The starting design is a 92-residue helical minibinder aimed at an Rrf2 family transcriptional regulator from Bacillaceae. Every structure and effect described here is a computational prediction of the interface, and none has been measured.

Target sequence: MKLTLYTDYSIQVLMYLGTLPSGRLATMREIASTFDISYNHLMKIIQTLSKEGIIVTYRGRNGGLVLAEEPHEIRIGQLVRTLENLDLGECYKEAGGHCILAESCMLKQILDKALSSFLSVLDEHTLQDLIQNKTSLRELFNIPID

Starting design: GLDDLIAALRRLFRAIRREYLKQNPDVDPEITINLLDWIFDDMVEDLENGNTDTLDDLDDLFEDMDEADREAYRRFRSRRLRLRRQRQRRNQ

Modelled complex:
Amino acid sequence: MKLTLYTDYSIQVLMYLGTLPSGRLATMREIASTFDISYNHLMKIIQTLSKEGIIVTYRGRNGGLVLAEEPHEIRIGQLVRTLENLDLGECYKEAGGHCILAESCMLKQILDKALSSFLSVLDEHTLQDLIQNKTSLRELFNIPID
Amino acid sequence: GLDDLIAALRRLFRAIRREYLKQNPDVDPEITINLLDWIFDDMVEDLENGNTDTLDDLDDLFEDMDEADREAYRRFRSRRLRLRRQRQRRNQ
């Protein structure tokens, strides 16, 4: 199993937003330059996270991005479910979208259990766990301290 | 001049908006427009301040565009580079 670069970038964006001082909005330019994320990828990330209610965008020249939820409310397992296509059944698509073994396939059952276990571990962690030392992260991200 | 370059950039962003929404029918159009407006405004500000280096960040937005729009972007890039060189010579 392999998480996409899209998921990695999305977690980085959320870590940036979670380390912002209270009341500060981030710009797309700040995030793109901090993590070297293309605008095309960043637009897709913002669309998904906004649709899911994880971030809020404020319009206008002085607008920007901020978390809509507290970092401790944002579960890593839920982020991965939102951001990834976690259907491991490649066989399902080869026969015109139908695998000849699909309904009785023991391999699919084993893979589904493995995926569930993977997600269960991630469900034990939140964005807050990733940003515990905000002072060090703000220095790394070059975010001004209040 | 600068005004013609900004007008060309605005036409390019209109094309990006149209194609992005066509290729991504499940996105919120209002959010897409807002994000593109932010990028456009930042690029206009850079152009007005004589800073054109950040405009290379637009390359990936045109990666998936049709050939006519990609050609228009390449022509925009060429005009921007000539304007940058002209300003650099005046400042020396």

The binder's second helix supplies most of the contacts. Its Leu35, Leu36 and Ile39 cover a hydrophobic patch around target Met28 and Met43, while its Trp38 lies against the target's glycine-containing loop. Binder Glu30 and Asp46 form salt bridges with target Arg59 and Arg29, respectively, and the third helix rests beside target Ser38, Tyr39 and Asn40.

Each round mutates the reference, meaning the best design so far. Mutations always refer to the binder.

## Round 1: position 38

What does W38M do in the second helix? Predicted affinity is about the same, and the reference stays. Methionine still touches target Met28 and Gly64, but gives up tryptophan's contacts with Gly63 and Leu65 and its hydrogen bond to the Gly60 backbone. A long, flexible hydrophobic side chain apparently covers enough of this surface.

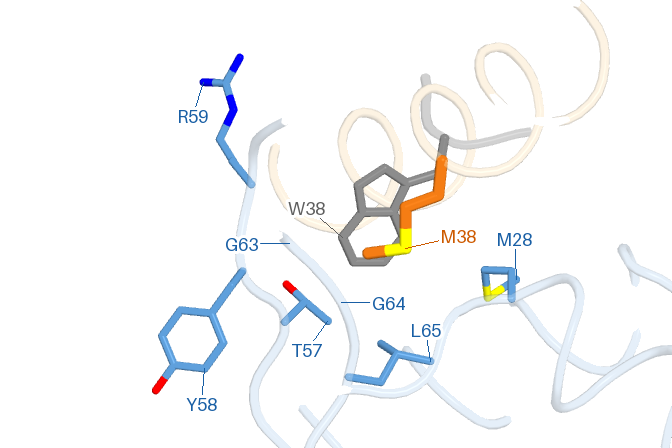
W38M near target Met28 and Gly64, with the old side chain gray, the new one orange and target residues blue. Throughout, dashed lines are the polar contacts of just the one model drawn; the description keeps to bonds found in a majority of the models.

## Round 2: position 36

How does L36M fare? It comes out behind in the prediction and is dropped. Both side chains lie against target Met43. The losses are in the binder's third helix, where Asp60 gives up a hydrogen bond to the target's Asn40 backbone and Leu61 leaves target Tyr39, suggesting a small shift in seating.

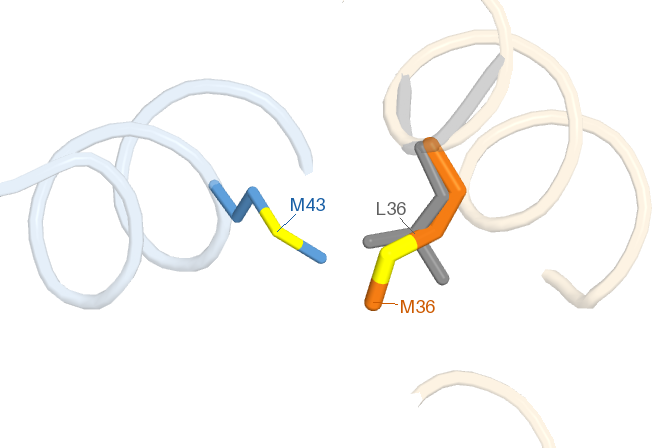
L36M beside target Met43.

## Round 3: positions 28, 35 and 64

What follows from D28E+L35R+D64E? The set is predicted to impair binding severely and is discarded. No reliable bound arrangement emerges. Leu35 had nestled against target Met28, Met43 and Ile46, a poor environment for a charge, so arginine is the likeliest cause, although the mutations are not separated.

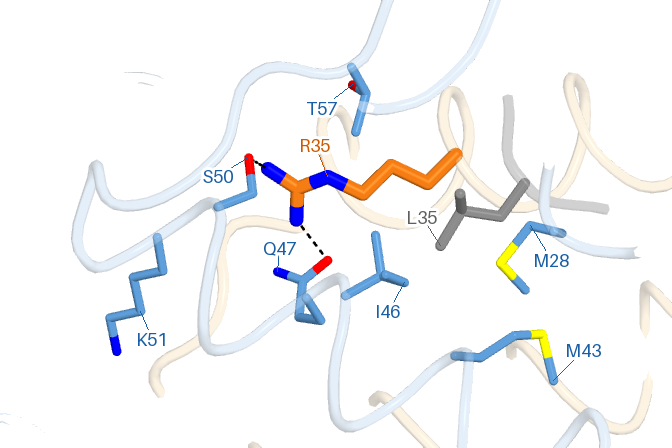
L35R with target Met28, Met43 and Ile46.

## Round 4: position 53

Does D53R, a charge reversal in the third helix, matter? It is predicted to improve binding and becomes the reference. Neither side chain touches the target consistently, so the effect seems indirect. Binder Tyr20 gains a hydrogen bond to target Gln47, and binder Asp42 now packs against and hydrogen-bonds to target Tyr39. Meanwhile, binder Ile31 and Asp60 lose their hold on target Gln47 and Ser38, respectively.

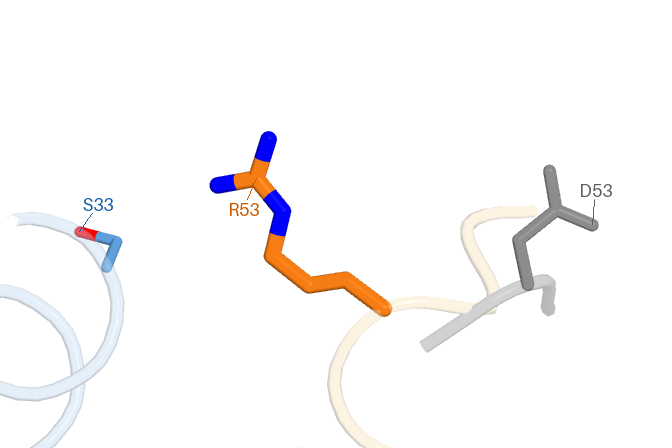
D53R near target Ser33, with the old binder superimposed on the new pose.

## Round 5: position 35

What happens with L35F? Predicted affinity is far lower, and leucine stays. The model can no longer place the binder with confidence. Phenylalanine is hydrophobic too, so the space among target Met28, Met43 and Ile46 probably selects for shape, and a rigid ring may not fit.

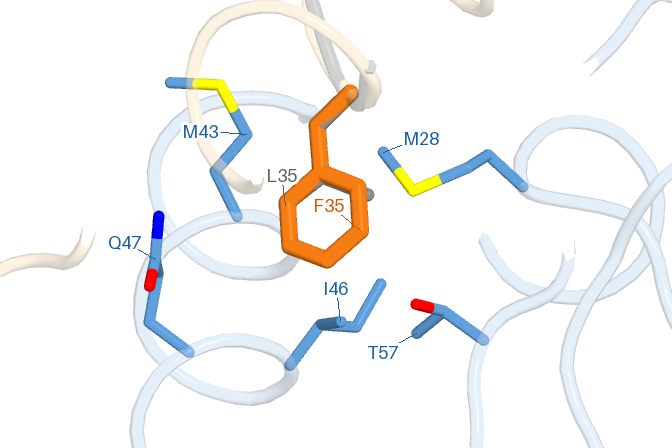
L35F among target Met28, Met43 and Ile46.

## Round 6: positions 36, 42 and 45

Where does L36D+D42E+E45Q land? It falls far behind in the prediction and is set aside, with no dependable pose. Aspartate puts a charge where leucine met target Met43, while the other mutations alter both Asp42 and Glu45, which formed salt bridges with target Arg29. Any of these could contribute.

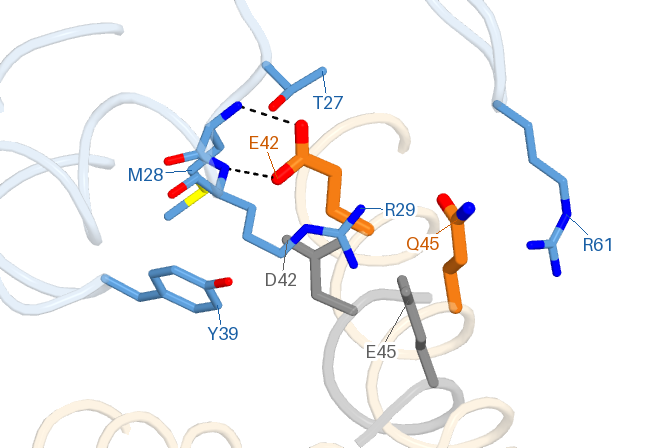
D42E+E45Q near target Arg29 and Tyr39.

## Round 7: positions 11, 27 and 57

What is the effect of R11P+V27A+D57F? The prediction is essentially level, so the reference stands. Position 11 has no lasting target contact, and Ala27 only grazes target Gln47, where valine packed. Phe57 trades a hydrogen bond to the target's Tyr39 backbone for packing that reaches Asn40 and Met43. Gains and losses may cancel.

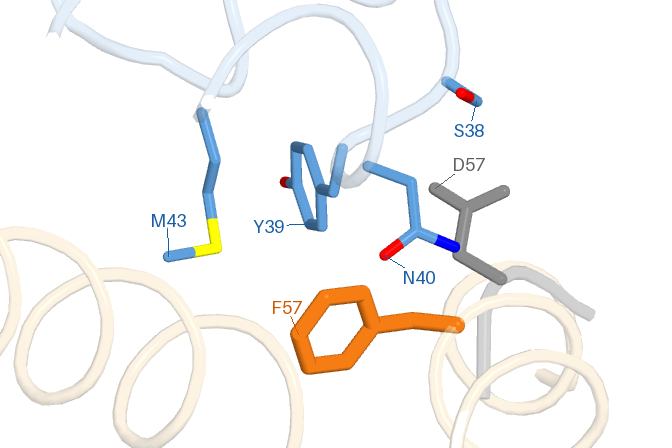
D57F with target Tyr39, Asn40 and Met43.

## Round 8: positions 27, 35 and 54

How does V27H+L35Q+T54I compare? Predicted binding is much weaker, and the set is dropped. The complex has no trustworthy pose. Val27 and Thr54 had touched target Gln47 and Tyr39, respectively, but polar glutamine in Leu35's hydrophobic site is the main suspect, given the sensitivity seen in round 5.

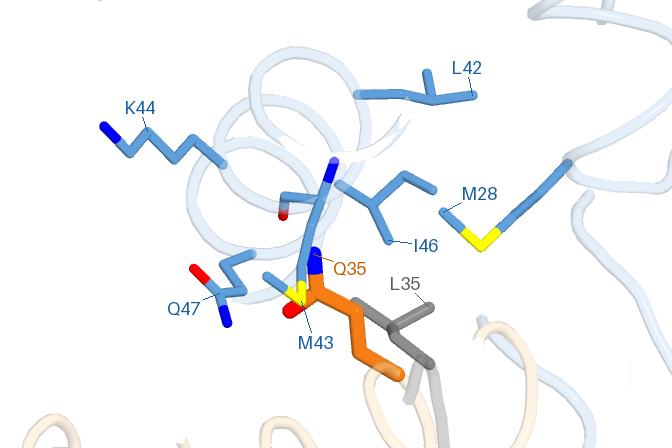
L35Q near target Met28, Met43 and Ile46, with the variant superimposed on the earlier pose.

## Round 9: position 57

What does D57F do alone? Predicted affinity hardly moves, and the mutation is not kept. The ring again lies against target Tyr39, Asn40 and Met43, plausibly making up for aspartate's backbone hydrogen bond and its contact with target Ser38.

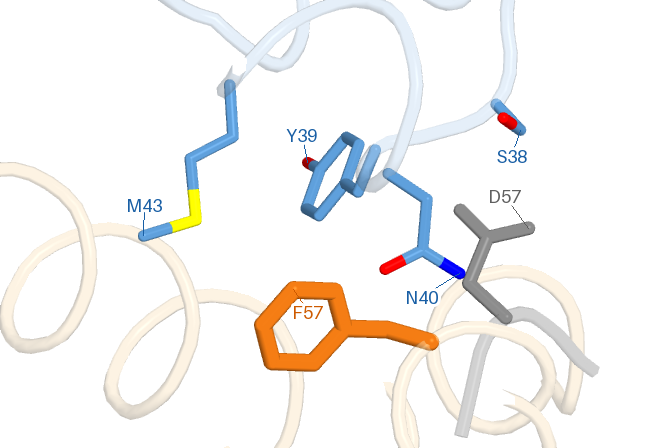
D57F beside target Ser38, Tyr39, Asn40 and Met43.

## Round 10: positions 8, 31 and 60

What comes of A8E+I31L+D60E? The trio comes out ahead in the prediction and joins D53R in the reference. Ile31 only skimmed the target, whereas leucine, branching farther from the backbone, packs against its Gln47 and Thr57. The longer Glu60 hydrogen-bonds to target Ser38 and rests on Asn40. Glu8 makes no steady contact. Better reach at 31 and 60 is a reasonable explanation, but neither is tested alone.

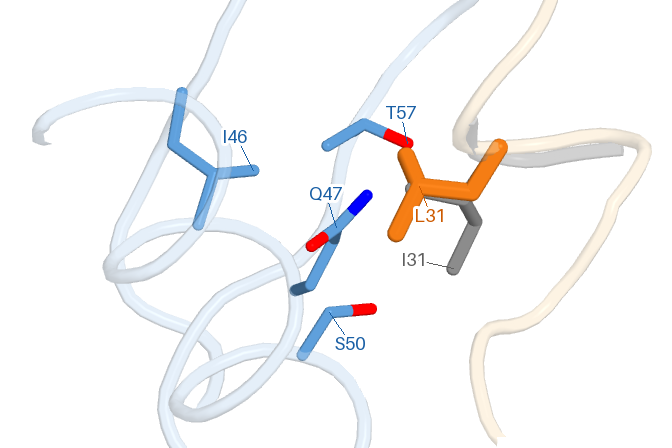
I31L near target Gln47 and Thr57.

## Round 11: position 57

How does the design respond to D57K? Predicted affinity is lower, so aspartate stays. Lysine reaches target Ala32 and forms a salt bridge with target Asp36, but loses the hydrogen bond to the target's Tyr39 backbone. Binder Asp42 and Glu60 also stop packing on target Tyr39 and Asn40, respectively. An exposed ion pair may not repay that disruption.

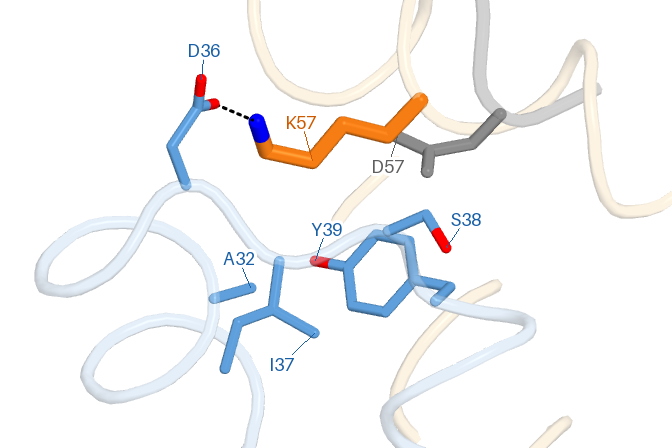
D57K with target Ala32, Asp36 and Tyr39.

## Round 12: positions 30, 36 and 38

What about E30D+L36I+W38V? It is predicted to impair binding and is not adopted. The shorter Asp30 loses the salt bridge to target Arg59, while Ile36 still meets target Met43. Val38 keeps only target Met28, abandoning the stretch from Tyr58 to Leu65. Lost reach at 30 or 38 could account for the result.

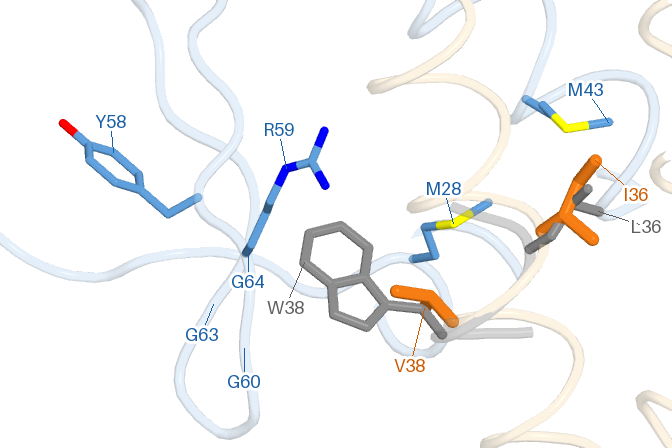
W38V+L36I with target Met28, Met43 and the loop around Gly60.

## Round 13: positions 38, 42 and 57

Which way does W38T+D42I+D57N go? It comes out behind in the prediction, leaving the reference unchanged. Thr38 touches only target Met28. Ile42 still packs on target Arg29 and Tyr39, but cannot make aspartate's salt bridge or side-chain hydrogen bond. Asn57 preserves the bond to the target's Tyr39 backbone, so the other two mutations look more responsible.

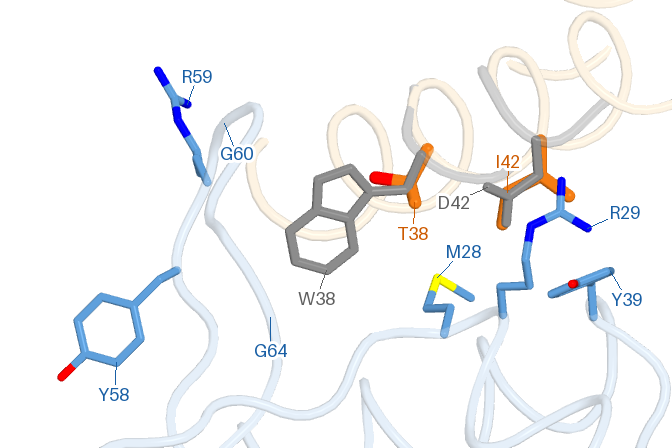
W38T+D42I near target Met28, Arg29 and Tyr39.

## Round 14: positions 27, 38 and 57

What does V27Q+W38V+D57T bring? Predicted affinity drops, and the set is left behind. Gln27 maintains contact with target Gln47, but Val38 again reaches only target Met28, and Thr57 loses the hydrogen bond to the target's Tyr39 backbone. Both changes thin the interface, and their shares are unknown.

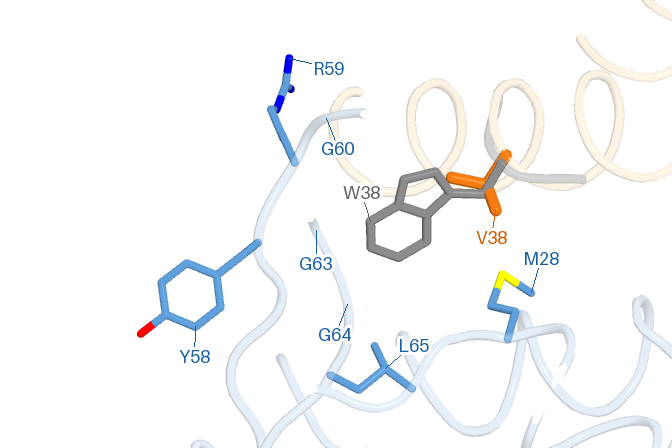
W38V with target Met28, Tyr58 and Gly64.

## Round 15: position 57

How does D57R turn out? It is predicted to impair binding and is not kept. Like lysine, arginine pairs with target Asp36, while binder Asp42 loses target Tyr39 and binder Glu60 stops packing on target Asn40. Phenylalanine gave up the same backbone hydrogen bond without penalty on an earlier reference, so these wider disturbances may matter more than that bond.

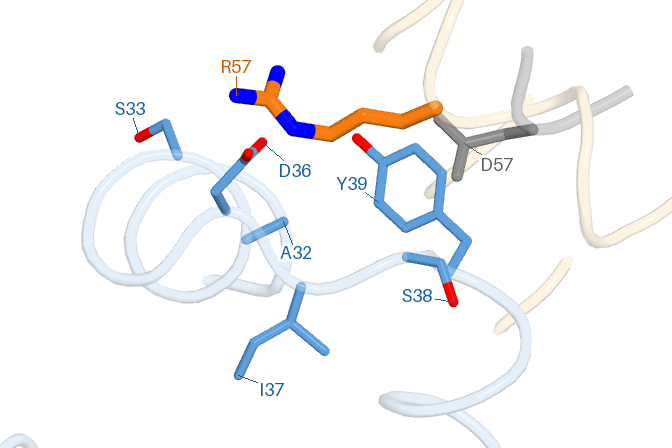
D57R with target Ala32, Asp36 and Tyr39.

## Round 16: positions 38, 45 and 57

What results from W38S+E45W+D57L? Predicted affinity is far lower, and the reference holds. Tiny Ser38 has no stable target contact. Trp45 lies against target Arg29 and Leu57 against target Ala32, Asp36 and Tyr39, but binder Asp42 loses that tyrosine. The added packing seemingly cannot replace what is vacated.

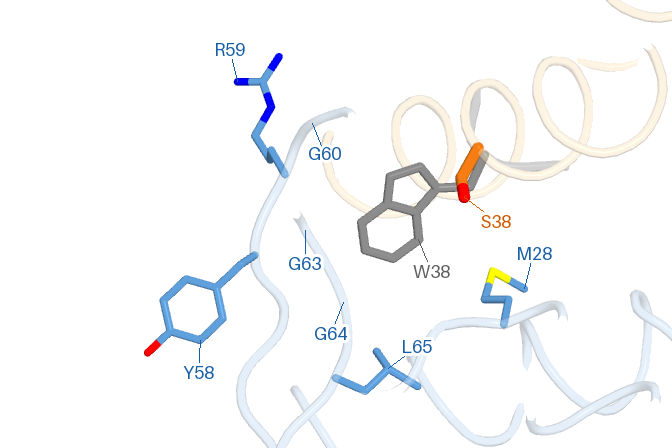
W38S near target Met28 and the loop around Gly60.

## Round 17: positions 14, 57 and 61

How does R14P+D57F+L61F perform? It trails the reference in the prediction and is dropped. Phe57 touches target Tyr39 and Asn40, while Phe61 loses leucine's contact with that asparagine. Pro14 is away from the interface but could strain the first helix. Since D57F was neutral earlier, its companions are the likelier causes.

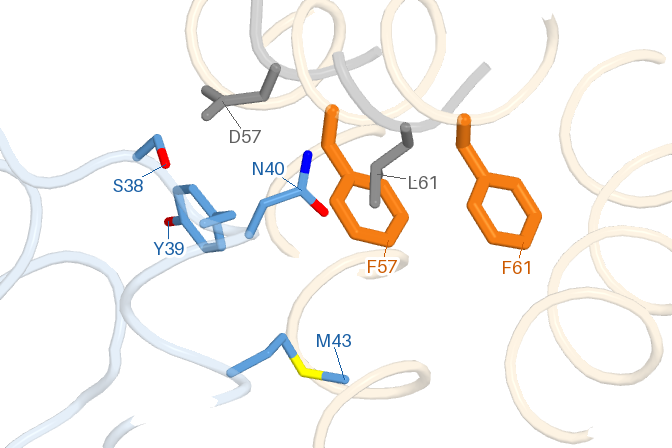
D57F+L61F near target Tyr39 and Asn40.

## Round 18: positions 31, 35 and 60

Where does L31Y+L35I+E60S leave the design? It comes out far behind in the prediction and is discarded. Tyr31 merely brushes the target, losing leucine's packing on its Gln47 and Thr57, and short Ser60 loses the hydrogen bond to target Ser38. Ile35 retains leucine's partners and adds target Gln47, so contacts alone do not show whether its different branching contributes.

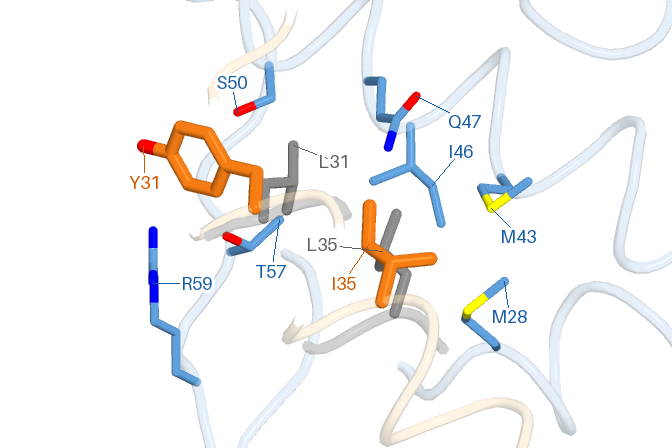
L35I+L31Y with target Met43, Ile46, Gln47 and Thr57.

## Round 19: position 42

What does D42Q change? Predicted affinity is lower, and aspartate is retained. Glutamine still touches target Arg29 and keeps a backbone hydrogen bond to it, but loses the salt bridge and all contact with target Tyr39. This suggests that a short, negatively charged side chain suits the spot.

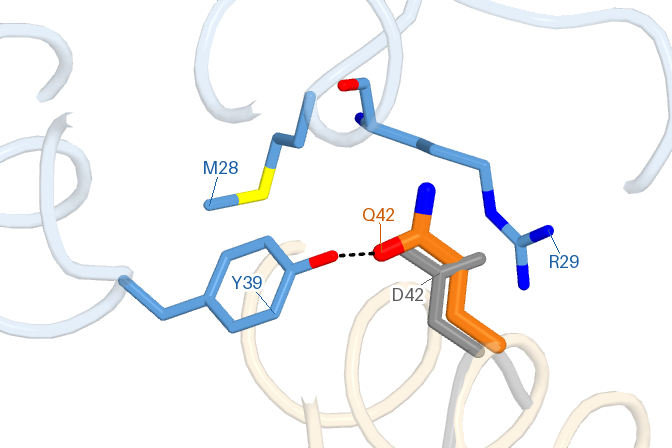
D42Q beside target Arg29 and Tyr39.

## What the target wants

The best design is the reference from round 10, carrying A8E+I31L+D53R+D60E. Its predicted affinity is far higher than that of the starting design, and its interface is modelled with confidence.

Final design: GLDDLIAELRRLFRAIRREYLKQNPDVDPELTINLLDWIFDDMVEDLENGNTRTLDDLDELFEDMDEADREAYRRFRSRRLRLRRQRQRRNQ

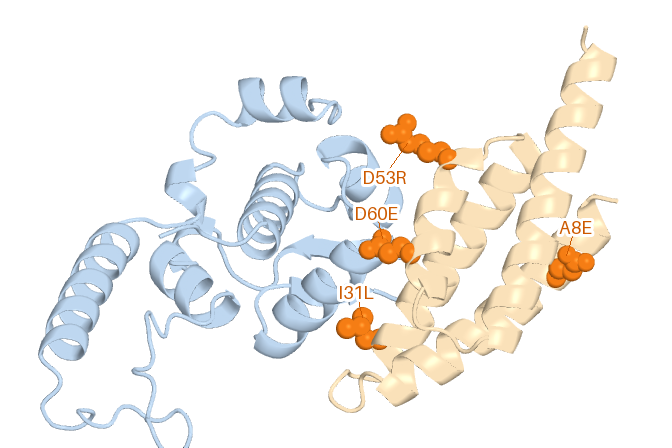
The final complex, with the target pale blue, the binder pale orange and side chains that differ from the start as orange spheres.

The predictions favor a closely fitted aliphatic core: binder Leu35, Leu36 and Ile39 over the target's Met28 and Met43 patch. Every variant that replaces Leu35 falls far behind, though only phenylalanine is tested alone. Binder position 38 appears to need a large hydrophobic side chain, tryptophan or methionine, that reaches the target's glycine-containing loop.

Around that core, they favor binder Asp42 between target Arg29 and Tyr39, with binder Asp46 and Glu30 pairing with target Arg29 and Arg59. Binder Leu31 against target Gln47 and Thr57, and binder Glu60 at target Ser38, are favored as part of a set. Binder Arg53 helps without a steady contact of its own.

The predictions argue against charge, polar groups or an aromatic ring at binder position 35, small residues at 38, a neutral residue at 42, and lysine or arginine at 57, even when these offer a new salt bridge.